Substitutions in an antibody Fv against a DUF2218 protein

The starting design is an antibody Fv modelled across the strands and adjoining loops of a DUF2218 domain-containing protein from Alphaproteobacteria. All structures and outcomes here are computed, and no binding has been measured.

Target: MNPAQSDVATPHASRYLSQLLKHFAHKLPVEMEEGSGRIAFPAGVCSLAAEPDVLHMRVDAVDDAECGRLMNVVERHLVRFAFRETLSVDWRTAAWSTEP

Starting design: VH: EVQLVESGGGLVQPGGSLRLSCAASGFTSRHDSIHWVRQSPGKGLEWVARIKIGNGATRYADSVKGRFTISADTSKNTAYLQMNSLRAEDTAIYYCSRVPGLRYPNFEYWGQGTLVTVSS VL: DIQMTQSPILLSASVGDRVTITCRASQDIRVVLAWYQQRTNGSPRLLIYSASRLLSGVPSRFSGSRSGTDFTLTISSLQPEDIADYYCQQGLRHPLTFGAGTKVEIK

Structure prediction before any mutation:
């Protein structure tokens, strides 16, 4: 999968977005805007957007192996922050173009 | 297929105003954005402004801040660039481009452009 | 602002040659680099995103690579239809910035 996307159902999407962005900002470039953000990893980018009941996550990487690594990194941190609930994190191949 | 059509360019005197339009395909997320990029012989390709569709959040290049205003009408799938206090250095072909909300800004879809000429 | 320094400004080569265009970022932009082709009287066309990812429908003779803040667009075997201007663009930080361009021509 590359790019990969996951749409995680949770009523706490905005909180998890903030926690993910703040955590990675210690070591990596992070762009933070209202309700969205991007984390610039060495070999890829994780893009995040929060809606009231869903956290959207997308990973773009230089190759499939790096994409897989980034998916795992982001998922592990999300699951750790979500210690009070069980999240279903399902990744799928994302189209480069989002034109329906 | 994504389509983008720019319009509203023309010849205007320094200090004048123009309003550009960008008719775009329908938006799929409140985090989608429309960008304006201009191209001139002196400065090449230059990013001008961006608006996020859902919340109207804008960003501007320093060269146009205070003079240009980007806006959108989501019911018409159209973005606008109001250009005031135009200067000779604003002469360029103006392109619009749509960026889906979860993607970092790179410009897959470009219109054909609209020419703005600022001359006495 | 992140400056994108592109070289050469003009590249003359023969059909079949391997050609290389270089773009250097003034700051670390990670992999957030795109390459565009623009033919005469045309709009820019995205070729490569994320430094090395080829857009669907772009010929496989095009490739991109990164070494630190140095980025390279390579055409493995130049074709007549590759006569165009080429631009790099960083998308990591606002304002978004482009290289000044490289004109590729057949000698």
């Amino acid at each position: 999968m590359n790019p990969a996307q996951s749409d995680v159902a949770t009523p706490h999407a905005s909180r998890y977005l903030s926690q993910l962005l703040k955590h990675f900002a210690h070591k990596l470039p992070v762009e933070m805007e209202e309700g969205s953000g991007r984390i610039a990893f060495p070999a890829g980018v994780c893009s995040l957007a929060a809606e009231p009941d869903v956290l959207h996550m997308r990973v773009d990487a230089v190759d499939d192996a790096e994409c897989g690594r980034l998916m795992n990194v982001v998922e592990r941190h999300l699951v750790r922050f979500a210690f009070r609930e069980t999240l279903s994190v399902d990744w799928r191949t994302a189209a480069w173009s989002t034109e329906p | 297929e994504v389509q983008l059509v720019e319009s509203g360019g023309g010849l205007v005197q320094p200090g004048g105003s123009l309003r550009l339009s960008c008719a775009a395909s329908g938006f799929t997320s409140r985090h989608d954005s429309i960008h304006w990029v201009r191209q001139s012989p002196g400065k090449g390709l230059e990013w001008v402004a961006r608006i996020k569709i859902g919340n109207g959040a804008t960003r501007y290049a320093d060269s146009v801040k205070g003079r240009f205003t980007i806006s959108a009408d989501t019911s018409k799938n159209t973005a606008y660039l109001q250009m005031n206090s135009l200067r000779a250095e604003d002469t360029a072909i103006y392109y619009c481009s749509r960026v889906p909300g979860l993607r970092y800004p790179n410009f897959e879809y470009w219109g054909q452009g609209t020419l703005v000429t600022v001359s006495s | 602002d992140i400056q994108m320094t592109q070289s050469p400004i003009l590249l003359s080569a023969s059909v079949g040659d391997r050609v290389t265009i270089t773009c250097r970022a003034s700051q670390d932009i990670r992999v957030v680099l795109a390459w565009y082709q623009q033919r005469t009287n045309g709009s820019p066309r995205l070729l490569i995103y994320s430094a090395s990812r080829l857009l669907s429908g772009v010929p496989s003779r095009f490739s991109g690579s990164r070494s630190g803040t140095d980025f390279t667009l390579t055409i493995s075997s130049l074709q007549p239809e590759d006569i165009a201007d080429y631009y790099c663009q960083q998308g990591l930080r606002h304002p978004l910035t482009f290289g000044a361009g490289t004109k590729v021509e057949i000698k």

Numbering is sequential along each chain. Binder residues are marked heavy or light, and all others belong to the target. In CDR-H3, heavy Leu102 and heavy Tyr104 rest on the strands. Basic heavy-chain residues pair with Glu31, Glu33, Glu51 and Glu99, CDR-L1 lies against Pro29, Ala40 and Gly44, and both chains surround Trp96. Each variant is compared with the baseline, the best design so far.

What happens with heavy p.Leu102Gln in CDR-H3?

Prediction: The variant comes out level, so the baseline stays. Leucine lies against Ser47, Leu48, Ala49, His56 and Arg58. The polar glutamine instead touches Gly37 and hydrogen-bonds to Ser36, while heavy Tyr104 gains contact with Ile39 and Ala40. These gains may offset the losses.

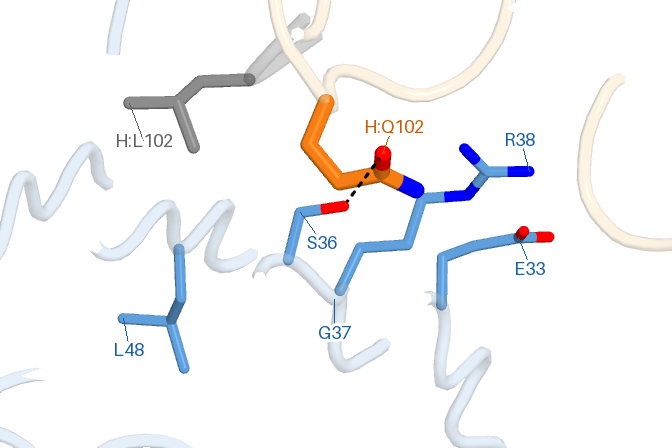
Heavy p.Leu102Gln near Ser36 and Gly37, with the old binder laid onto the new pose, the old side chain gray, the new orange and target residues blue. Each close-up shows one of several predicted models, with close polar atoms joined by dashes; the discussion ignores those that don't recur across predictions.

How does heavy p.Tyr104Trp + light p.Ser56Glu, in CDR-H3 and CDR-L2, compare?

Prediction: It comes out ahead, and both substitutions enter the baseline. Tryptophan keeps tyrosine's contacts with Arg38 and Val45, spreads its larger ring onto Ile39 and Ala40, and hydrogen-bonds to Ser47. Heavy Glu108 also meets Trp96. Light position 56 has no steady contact either way, but this pair alone cannot assign credit.

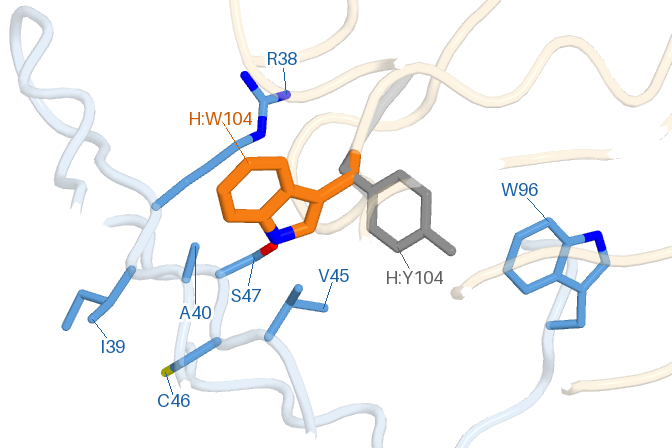
Heavy p.Tyr104Trp among Arg38, Ile39, Ala40, Val45 and Ser47.

What does heavy p.Trp104Tyr do, with light Glu56 still in place?

Prediction: The reversion falls behind. The contacts with Ile39 and Ala40 and the bond to Ser47 disappear. This isolates tryptophan as an advantage over tyrosine, plausibly through its broader coverage of the strands, and it stays.

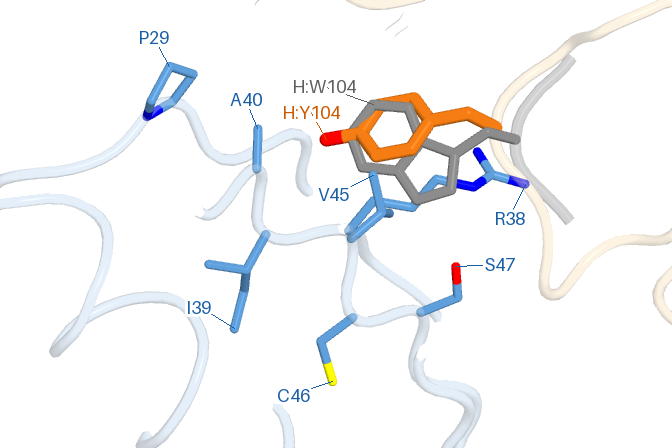
Heavy p.Trp104Tyr beside Arg38, Ala40, Val45 and Ser47.

What follows from light p.Tyr49Gln in the framework?

Prediction: This variant comes out behind. Glutamine still touches Trp96, but heavy Asn106 leaves that residue, and heavy Trp104 loses Ile39 and Ala40. An aromatic ring may support the surrounding interface better than a flexible amide.

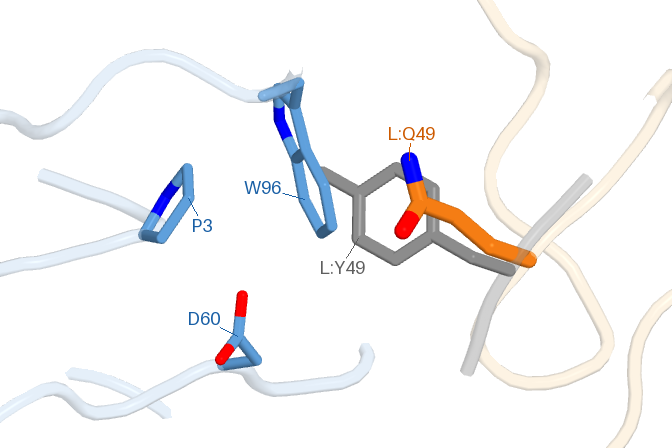
Light p.Tyr49Gln with Pro3, Asp60 and Trp96.

How does light p.Ser52Asn in CDR-L2 fare?

Prediction: It comes out ahead and is carried forward. Serine only grazes Val62, whereas the longer asparagine rests against it and hydrogen-bonds to its backbone. That extra reach appears to outweigh the loss of the backbone bond from heavy Leu102 to Ser47.

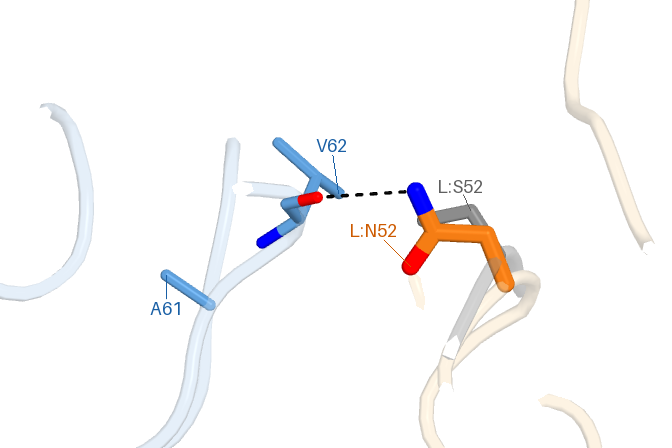
Light p.Ser52Asn next to Ala61 and Val62.

What is the effect of heavy p.Arg50Phe in CDR-H2?

Prediction: The variant lands far behind. Arginine forms a salt bridge with Glu33, which the uncharged ring hardly reaches. Losing that charge pair is a likely cause, and other bonds go too, including that of light Ser50 to Asp60.

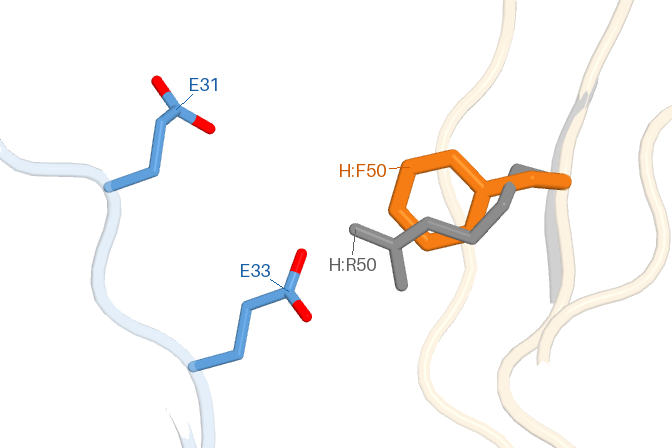
Heavy p.Arg50Phe near Glu31 and Glu33.

Where does heavy p.Arg103Pro + light p.Leu55Lys, in CDR-H3 and CDR-L2, leave the design?

Prediction: Far behind the baseline. Proline keeps the backbone bond to Arg38 and removes a positive charge close to Arg58, but gives up contact with Trp96. Lysine still touches Trp96, placing a charge where leucine offers a nonpolar surface. Heavy Trp104 also loses Ile39 and Ala40. Either substitution, or both, could be responsible.

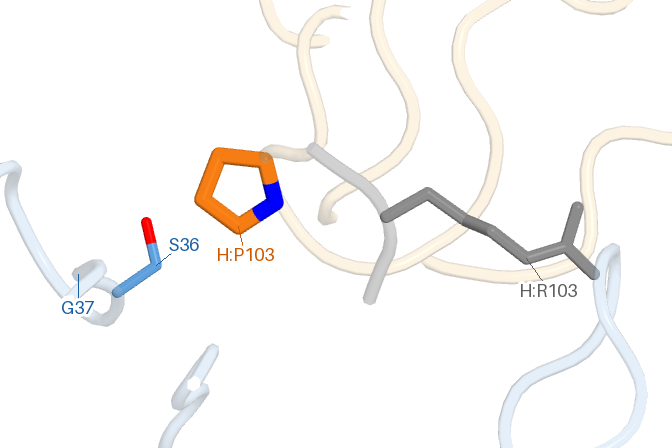
Heavy p.Arg103Pro near Ser36 and Gly37, with the old binder laid onto the new pose.

What comes of heavy p.Thr28Val in CDR-H1?

Prediction: Valine comes out behind. Threonine rests on Pro100, while valine, similar in size but lacking the hydroxyl, finds no lasting partner. Heavy His31 also loses Gly35, suggesting that the polar group helps position this loop.

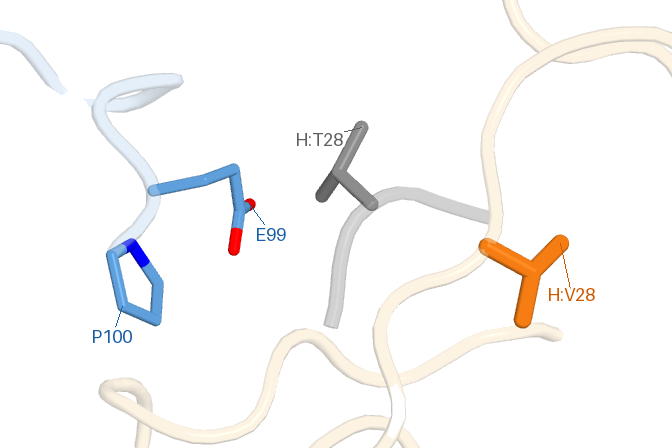
Heavy p.Thr28Val beside Glu99 and Pro100.

How does the neighboring heavy p.Ser29Ala compare?

Prediction: It falls behind. Serine only brushes Glu51, and alanine makes no steady contact. The bond from light Ser50 to Asp60 disappears as well, but the local contacts do little to explain the result.

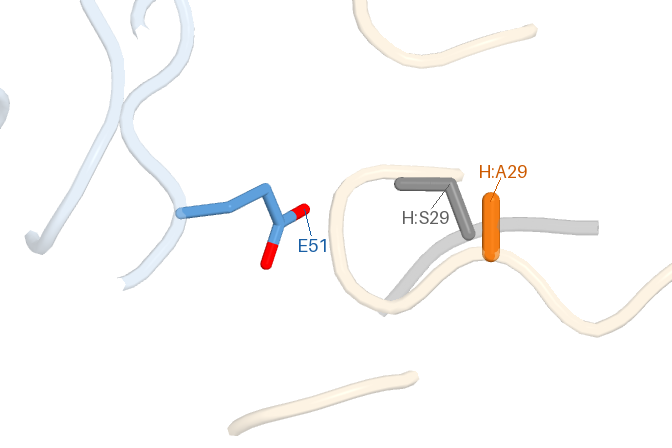
Heavy p.Ser29Ala near Glu51.

What happens with heavy p.Trp104Phe in CDR-H3?

Prediction: Phenylalanine comes out far behind. It keeps Arg38 and Val45 and reaches Asp60, but loses Ile39 and Ala40, and its ring has no donor for the bond to Ser47. Light Val31 also leaves Ala43 and Gly44, and new backbone bonds from light Arg30 apparently fail to compensate. The cost may therefore be spread across both chains.

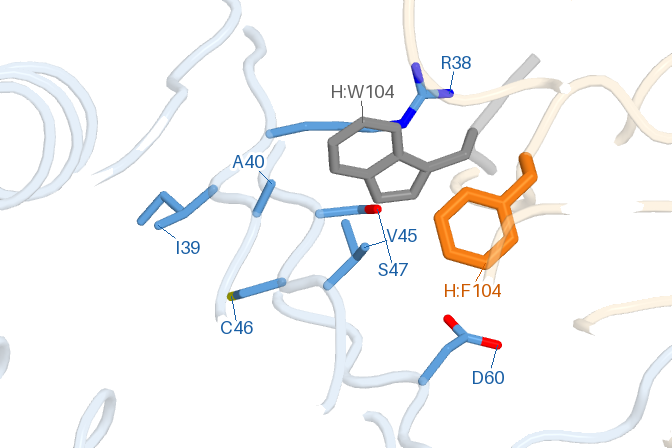
Heavy p.Trp104Phe among Arg38, Val45, Ser47 and Asp60.

What does light p.Val31Lys do in CDR-L1?

Prediction: It puts the design far behind. Valine fits against Ala43 and Gly44 at a turn in the target. The lysine variant cannot be placed reliably, so its contacts are unknown, though a long, charged side chain may suit this close approach poorly.

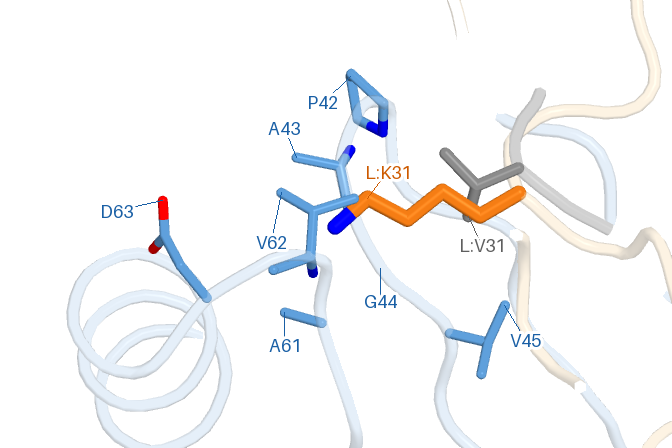
Light p.Val31Lys laid onto the earlier design's pose, near Ala43, Gly44 and Val62.

How does light p.Val31Pro fare at the same site?

Prediction: This also comes out far behind. Proline keeps Gly44 and trades Ala43 for Val62, while light Asn52 stops resting on Val62 and light Ser50 loses Asp60. Despite gains elsewhere, proline's constrained backbone may unsettle the light chain's fit.

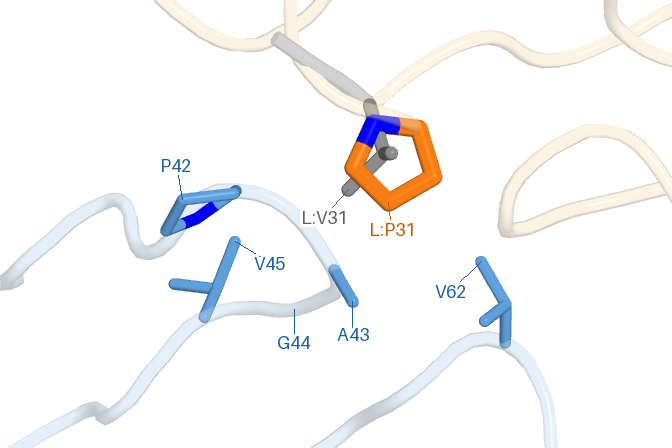
Light p.Val31Pro beside Ala43, Gly44 and Val62.

What is the effect of light p.Tyr49Leu in the framework?

Prediction: Leucine ends up behind. It still touches Trp96, but light Arg53 moves onto that residue as heavy Arg103 leaves, and light Val31 loses Ala43. With glutamine also behind, tyrosine's shape seems to matter beyond simply reaching Trp96.

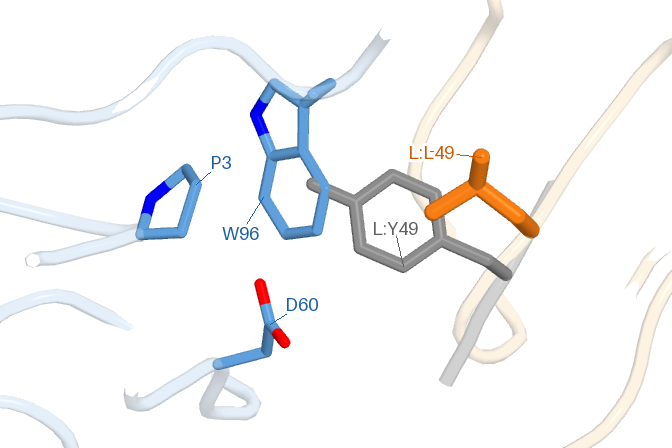
Light p.Tyr49Leu with Pro3, Asp60 and Trp96.

What follows from heavy p.Arg30Leu in CDR-H1?

Prediction: The variant comes out behind. Arginine makes a salt bridge with Glu51 and a hydrogen bond to the Ala50 backbone. Leucine can supply neither, and heavy His31 loses its own bond to Glu51. This acidic site appears to favor a positive partner.

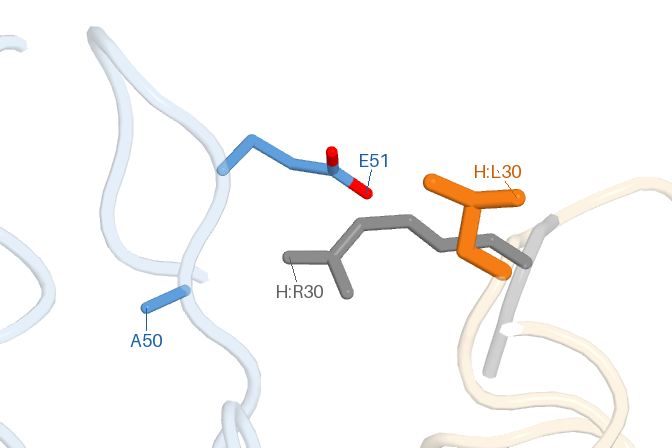
Heavy p.Arg30Leu near Ala50 and Glu51.

Where does light p.Arg53His in CDR-L2 leave the design?

Prediction: About level, so arginine stays. Arginine touches Asn2 and bonds to its backbone. Histidine instead lies against Pro3 and Asp60 and bonds to the Ala61 backbone, apparently an even exchange.

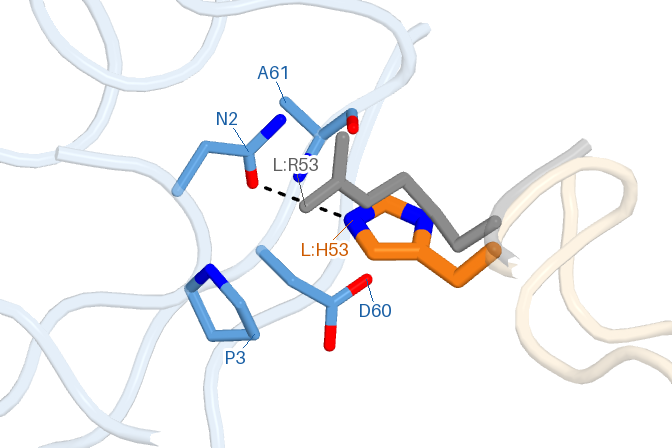
Light p.Arg53His among Asn2, Pro3, Asp60 and Ala61.

What comes of light p.Arg30Tyr in CDR-L1?

Prediction: Tyrosine comes out ahead and joins the baseline. It retains arginine's contacts with Pro29 and Ala40 and adds Phe41 and Pro42. This largely nonpolar patch probably suits a broad ring better than a flexible, charged side chain.

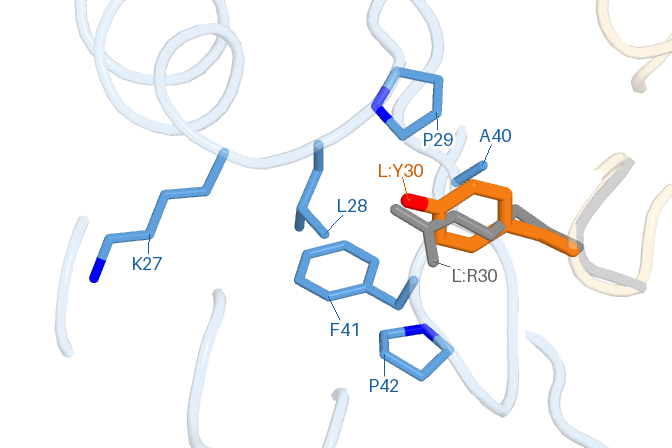
Light p.Arg30Tyr beside Pro29, Ala40, Phe41 and Pro42.

How does heavy p.Trp104Glu + heavy p.Glu108Asp in CDR-H3 compare?

Prediction: The pair comes out level and is not kept. Glutamate only skims Arg38, Val45 and Ser47, giving up tryptophan's packing and its bonds to Cys46 and Ser47. The shorter aspartate keeps the hydrogen bond to Trp96 but no longer rests against it. The contacts do not explain the tie. A negative charge near Arg38 might compensate, but neither substitution is tested alone.

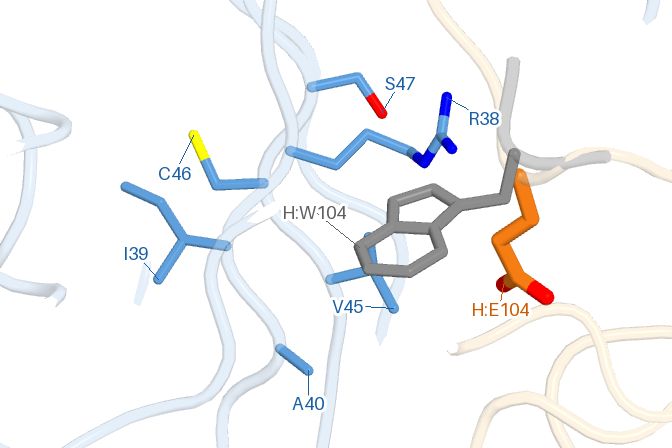
Heavy p.Trp104Glu among Arg38, Val45, Cys46 and Ser47.

What happens with light p.Arg53Trp in CDR-L2?

Prediction: The variant falls far behind. Tryptophan still touches Asn2 but loses the backbone bond, and it reaches Trp96. Heavy Arg103 meanwhile loses Trp96 and its bond to Arg38. Since the smaller histidine is tolerated, the bulky ring may be displacing CDR-H3.

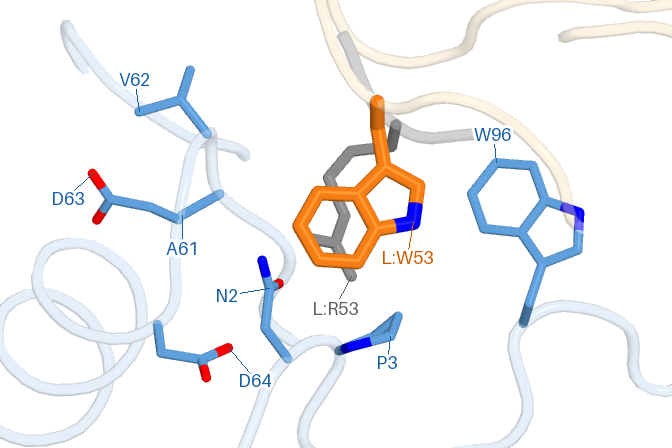
Light p.Arg53Trp near Asn2, Pro3 and Trp96.

The best design carries heavy p.Tyr104Trp + light p.Arg30Tyr + light p.Ser52Asn + light p.Ser56Glu. It comes out far ahead of the start in the prediction, with a confidently modelled interface.

Final design: VH: EVQLVESGGGLVQPGGSLRLSCAASGFTSRHDSIHWVRQSPGKGLEWVARIKIGNGATRYADSVKGRFTISADTSKNTAYLQMNSLRAEDTAIYYCSRVPGLRWPNFEYWGQGTLVTVSS VL: DIQMTQSPILLSASVGDRVTITCRASQDIYVVLAWYQQRTNGSPRLLIYSANRLLEGVPSRFSGSRSGTDFTLTISSLQPEDIADYYCQQGLRHPLTFGAGTKVEIK

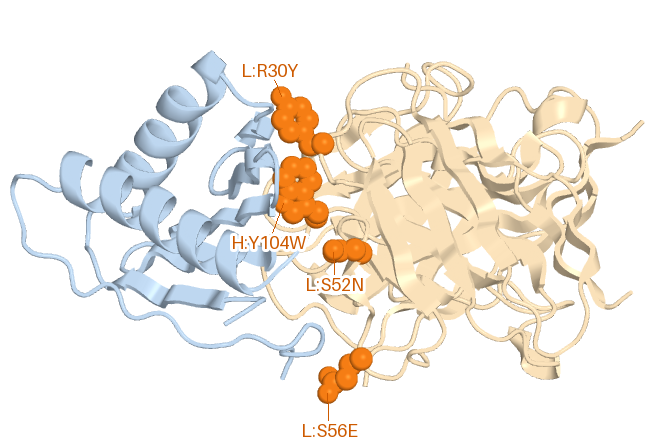
The whole final complex, with the target pale blue, the binder pale orange and side chains that differ from the start as orange spheres.

The predictions favor broad rings on this target's strands and adjoining loops: heavy Trp104 across Arg38, Ile39, Ala40 and Val45, with a bond to Ser47, and light Tyr30 against Pro29, Phe41 and Pro42. They also favor an amide at light 52 for the Val62 backbone, compact valine at light 31, and arginines at heavy 30 and heavy 50 facing Glu51 and Glu33, respectively. Around Trp96, they prefer light Tyr49 with its neighbors left intact.

They disfavor removing those salt bridges, dropping the hydroxyls at heavy 28 or heavy 29, placing lysine or proline at light 31 or tryptophan at light 53, and combining heavy Pro103 with light Lys55. Smaller aromatics at heavy 104 also fall behind, although the tie for heavy Glu104 with heavy Asp108 suggests that a large ring is not the only option there. Heavy 102 tolerates glutamine and light 53 histidine, while the separate contribution of light Glu56 remains unknown.